# Mutational analysis of a minibinder against a clostridial SLH domain-containing protein

Target, an SLH domain-containing protein from Clostridia: MGITGGIGNNMYAPDKEITRQEMFTLLYNALEVIDRLPEGTSGKPLSTFSDADRIASWAKDAMALMTETGTISGNGGKLFPANTITRAEMAQVLYNLLVK

Starting binder, 87 residues: MSREEIERRIDSSFGSFGFFFEIVVESDPDAEEDRRELAEARGDRERYRETVLRVADRLIERREREGRDSLLFRLLKALFERFQRMQ

The site was a largely helical, hydrophobic surface formed by target M23, L26, L27, A30, M90, L94 and L98, bordered by charged E22, R36 and R87 and a loop around P14. The binder approached it mainly through helices 1 and 4. All structures and binding outcomes were predicted by modelling, not measured. Each variant was built on and compared with the best design so far, called the reference.

## F20S

Binder F20, in helix 1, lay against target L27, M90 and L94. With serine in its place, binding was predicted to weaken sharply. The variant could not be placed reliably on the target, probably because a small polar side chain could not cover this hydrophobic patch. The starting design remained the reference.

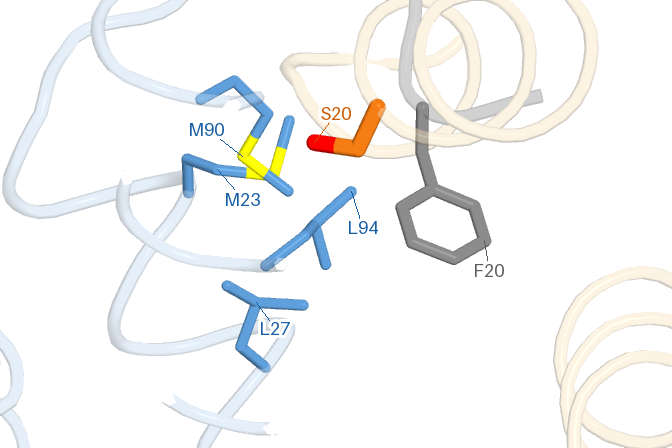
F20S laid onto the earlier pose, with the old side chain gray, the new one orange and target M23, L27, M90 and L94 blue. In every panel, a dashed line is a polar contact in that particular model; the text goes by what most predictions agree on, which may be fewer bonds.

## L79M

Binder L79, in helix 4, contacted target L26 and A30. When L79M was introduced, the modelled complex was tighter, and this variant became the reference. M79 kept the same partners, which its longer, flexible side chain may have fitted better. Elsewhere, binder I23 reached target R87 and binder R45 formed a salt bridge with target E17, while binder L75 lost target L27.

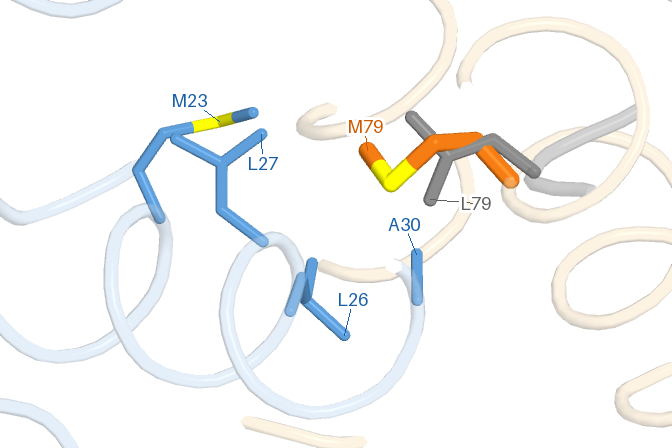
L79M with target M23, L26, L27 and A30.

## R9Y+F19Y+L72R

In helix 1, binder R9 had no stable target contact, whereas F19 touched target P14, D15, I85, T86, R87 and M90. Binder L72, in helix 4, met target L98. Predicted affinity declined steeply from the reference, and the variant was dropped. No dependable binding mode emerged. Burying a hydroxyl at position 19 or a charge at 72 could have been costly, but neither was tested alone.

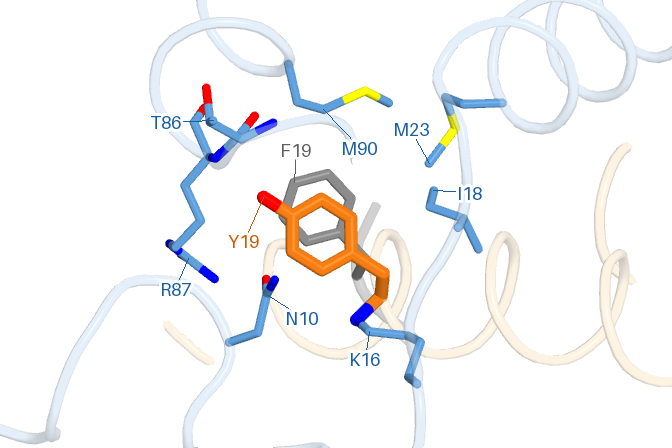
F19Y with target N10, K16, I18, M23, T86, R87 and M90.

## R82Q

Binder R82, in helix 4, grazed target N29. Against the reference, R82Q was predicted to leave binding essentially unchanged, and it was not adopted. Q82 rested against target N29 and hydrogen-bonded to its backbone, but lost helix 1 contacts with target Y12, I18 and R87 may have offset this.

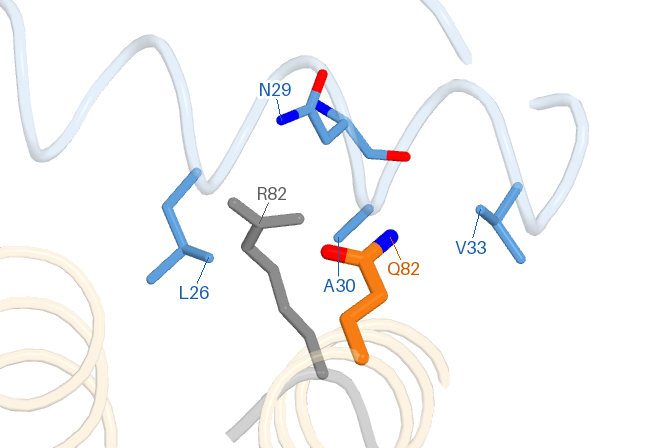
R82Q with target L26, N29, A30 and V33.

## F73Y+R82Q

This variant paired R82Q, beside target N29, with a mutation at binder F73, a helix 4 residue lacking a lasting target contact. With both introduced, predicted binding improved, and the pair entered the reference.

Y73 stayed off the target, and Q82 only brushed target L26, N29 and A30. The binder shifted, however: helix 4 gained contacts with target L27, V33 and I34, while helix 1 lost some with D15, I18 and R87. Since R82Q alone was neutral, F73Y probably acted indirectly, by itself or together with Q82.

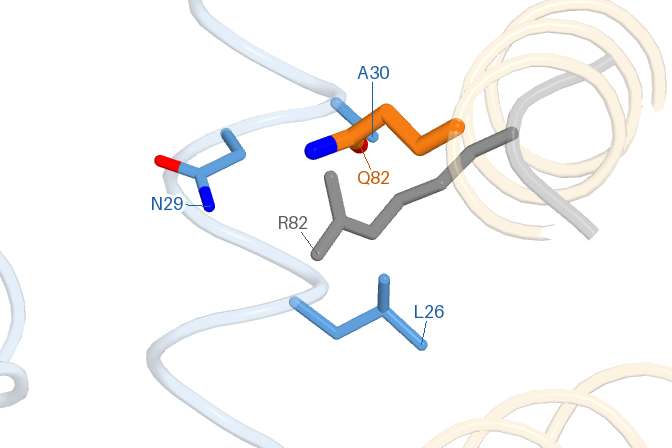
R82Q with target L26, N29 and A30.

## S16A+E26K+L71R

In helix 1, binder S16 contacted target M23 and L26, and binder E26 skimmed target R87. Binder L71, in helix 4, lay against target R36 and L98. When these mutations were introduced, the predicted complex was much weaker, so the reference stood. The model found no reliable pose. New positive charges near target R36 and R87 may have caused repulsion, although the individual effects were unresolved.

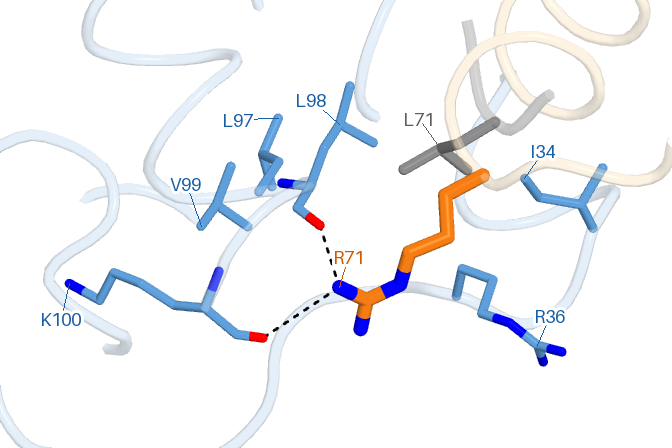
L71R with target I34, R36, L97, L98, V99 and K100.

## G15R+E26H+R42N

Binder G15 and E26, in helix 1, lightly touched target I18 and R87 respectively, and binder loop residue R42 met target M11. Predicted affinity showed no real departure from the reference, which was retained. R15 grazed target E17 and I18, H26 had no steady partner, and N42 contacted target Y12. These peripheral positions apparently tolerated the exchanges.

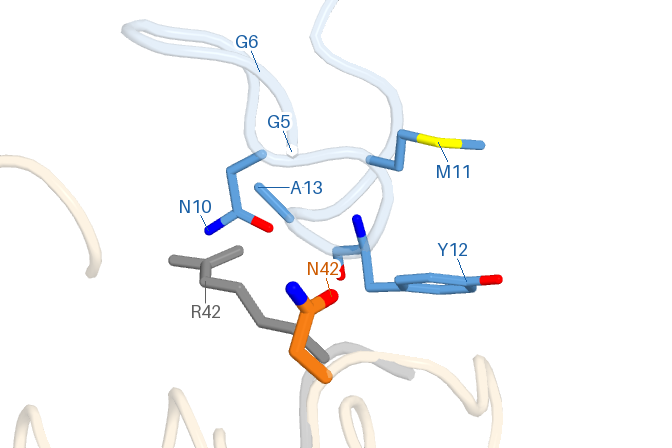
R42N with target G5, G6, N10, M11, Y12 and A13.

## G18A+F21L

Neither G18 nor F21, in binder helix 1, consistently touched the target. The pair was predicted to bind about as well as the reference and was set aside. A18 reached target P14, while L21 remained outside the interface. The added methyl group probably buried too little surface to matter.

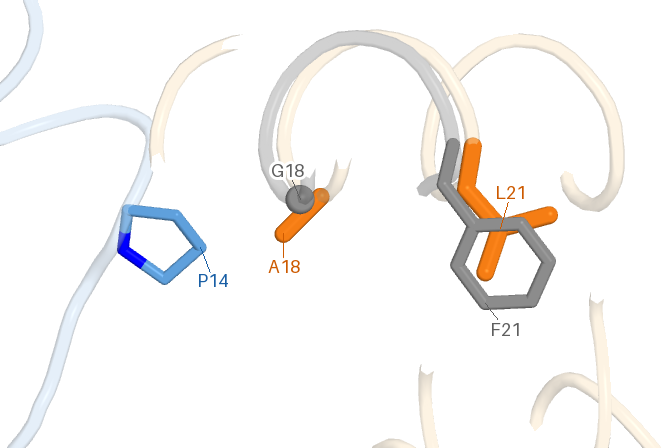
G18A+F21L with target P14.

## Y48F+R63A+L71I

In binder helix 3, Y48 contacted target Y12 and R63 had no regular target partner. Binder L71 met target R36 and L98. With these mutations, computed binding weakened greatly, and none was kept.

F48 and I71 retained their partners and A63 had none, so the local contacts did not explain the decline. Binder F20 lost target M23 and binder L72 lost target L94, which may indicate disturbed hydrophobic packing.

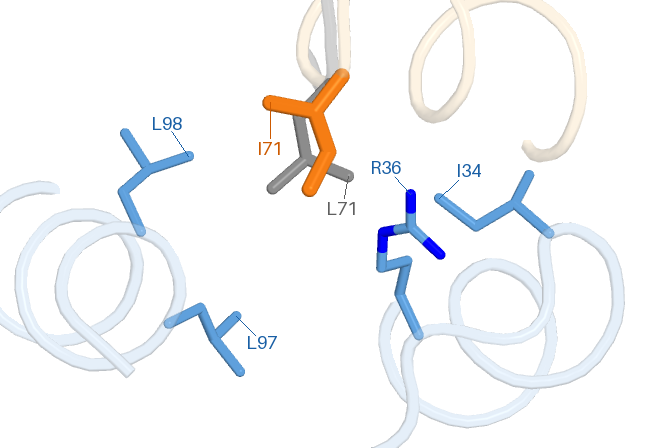
L71I with target I34, R36, L97 and L98.

## F21L

Binder F21, which lay outside the interface, was mutated alone. When F21L was introduced, the modelled complex was about as tight as before, and the reference stayed. L21 also made no stable target contact, suggesting that binding did not depend on an aromatic ring here.

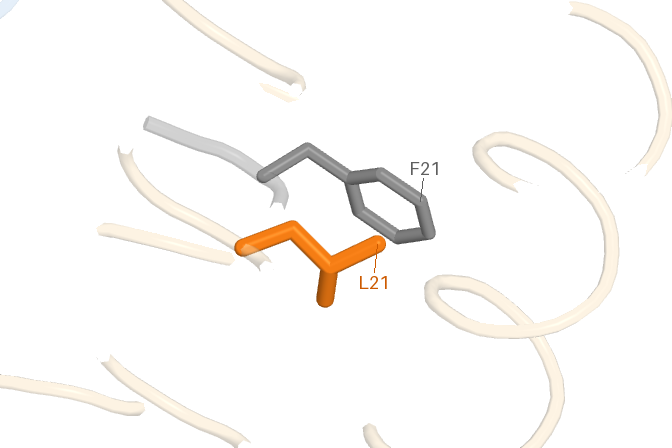
F21L, with no target residue close enough to draw.

## S13A+G18A+F83L

Binder S13 and G18, in helix 1, and F83, in helix 4, all lacked persistent target contacts. Predicted affinity improved over the reference, and all three mutations were carried forward.

A13 brushed target L26, A18 and L83 stayed clear of the target, and binder R74 gained a hydrogen bond to the backbone of target I34. Alanine favors helices, so firmer structure or altered internal packing may have helped. No single mutation could be credited, and G18A had been neutral alongside F21L.

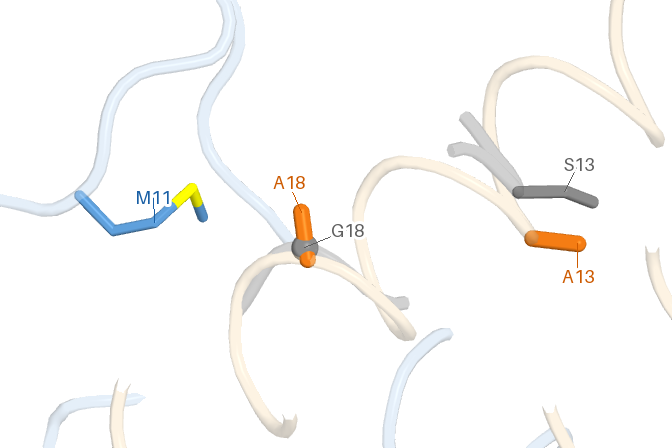
S13A+G18A with target M11.

## S16Y+R42K

Binder S16 sat against target M23 and L26, and binder R42 now grazed target Y12. Against the reference, the pair was predicted to give a poorer binder and was rejected.

Y16 reached target K16, I18, E22 and L26 and hydrogen-bonded to E22. Meanwhile the pose shifted, binder S12 lost its own hydrogen bond to target E22, and binder Y48 left target Y12. The bulky ring may have made its contacts at the expense of existing ones, though R42K could also have contributed.

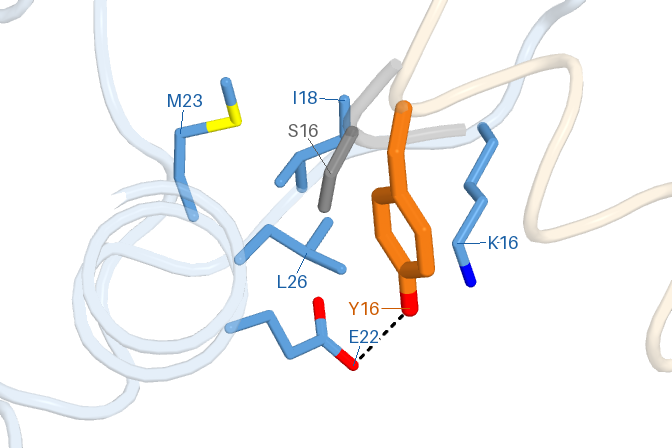
S16Y with target K16, I18, E22, M23 and L26.

## G15S+L71Q

Binder G15 skimmed target I18, while binder L71 lay against target R36 and L98. With both replaced, binding was predicted to weaken markedly, and the reference was kept. S15 met target I18 more fully, but Q71 only brushed its partners. Binder F19 lost target M23, and binder L72 traded target L94 for L98. A polar amide plausibly suited this spot less well than leucine, although its effect was not isolated.

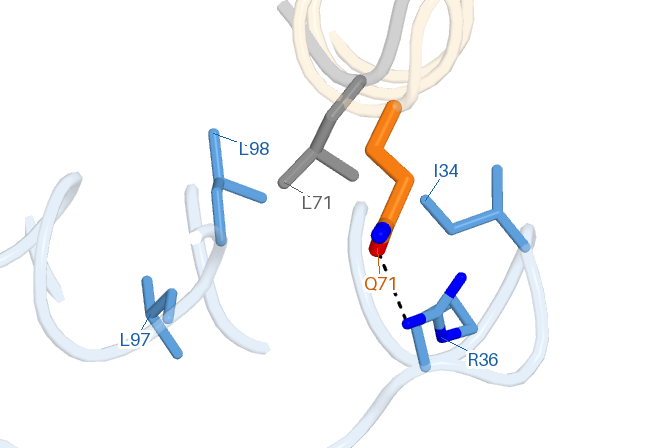
L71Q with target I34, R36, L97 and L98.

## L72F

Binder L72 contacted target L94 in the reference. When L72F was introduced, the predicted complex was hardly different in strength, so leucine was retained. F72 spanned target L94 and L98, suggesting room for a larger hydrophobic group but little benefit from it.

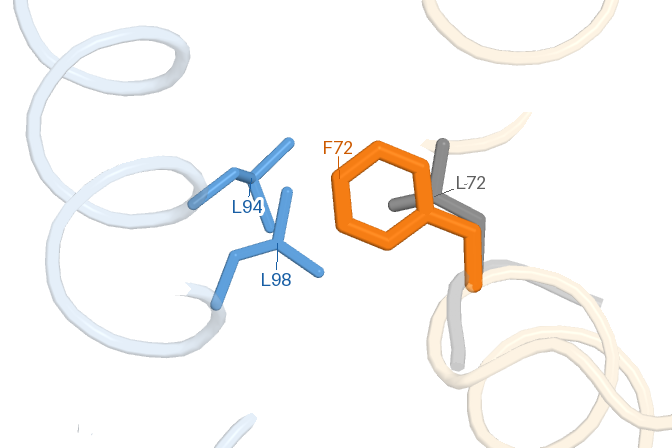
L72F with target L94 and L98.

## F20L+R42Y

Binder F20 rested on target M23, M90 and L94, and binder R42 lightly touched target Y12. Computed affinity declined from the reference, and the variant was discarded. L20 kept only target L94, Y42 made glancing contacts with target G6, G8, M11 and Y12, and binder R74 lost its hydrogen bond to target I34. As with F20S, reduced hydrophobic coverage was a likely cause, though a role for R42Y was not excluded.

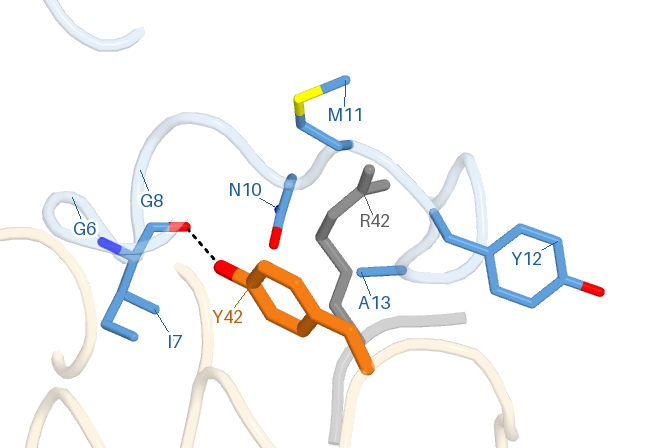
R42Y with target G6, I7, G8, N10, M11, Y12 and A13.

## S12A+F21L

Binder S12, in helix 1, touched and hydrogen-bonded to target E22, whereas binder F21 had no steady target partner. Against the reference, the pair was predicted to leave binding about the same and was not adopted. A12 still contacted target E22 without the hydrogen bond, implying that this bond contributed little.

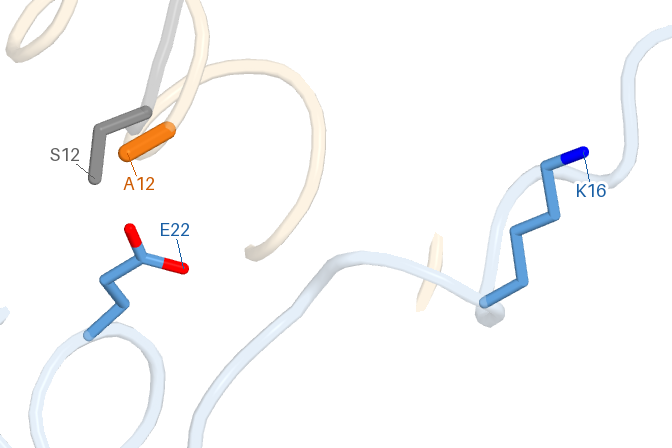
S12A with target K16 and E22.

## Final design: S13A+G18A+F73Y+L79M+R82Q+F83L

The best design overall: MSREEIERRIDSAFGSFAFFFEIVVESDPDAEEDRRELAEARGDRERYRETVLRVADRLIERREREGRDSLLYRLLKAMFEQLQRMQ

It was predicted to bind far better than the starting design, and its interface was modelled with confidence.

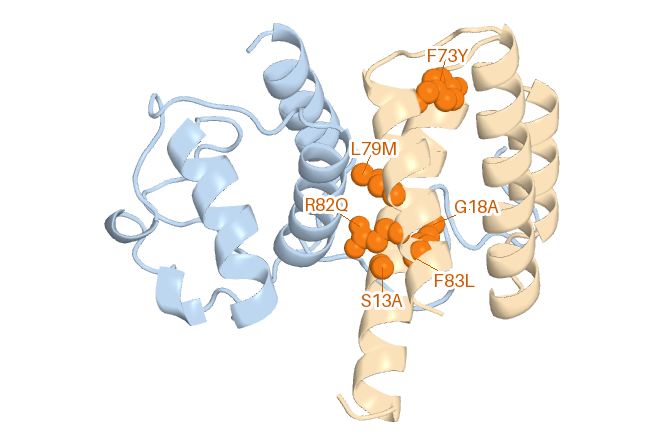
The final complex, with the target pale blue, the binder pale orange and side chains that differ from the start as orange spheres.

## What the predictions favored

The predictions favored a hydrophobic face shared between two binder helices. On helix 1, F19 covered target M23, I85, T86, R87 and M90, supported by binder I23, while binder F20 covered target M23, M90 and L94. The case for a large aromatic side chain was clearest at position 20.

On helix 4, binder L71 and L72 met target R36, L94 and L98, and binder L75, A78 and M79 lined the target helix from L26 to I34. Methionine was preferred to leucine at binder position 79, and position 72 accepted leucine or phenylalanine. Leucine was the safest choice at 71: every variant replacing it had much weaker predicted binding, although each carried other mutations.

At the rim, binder R45 formed a salt bridge with target D15, binder Y48 met target Y12, and binder R74 hydrogen-bonded to the target backbone. Binder position 12 accepted serine or alanine. Mutations with little direct contact also featured in the predicted gains, so the residues supporting the interface deserved attention too.

The predictions argued against shrinking binder F20 and, more tentatively, against polar or charged groups at binder positions 19, 71 and 72, bulk at 16, and added positive charge near target R36 and R87.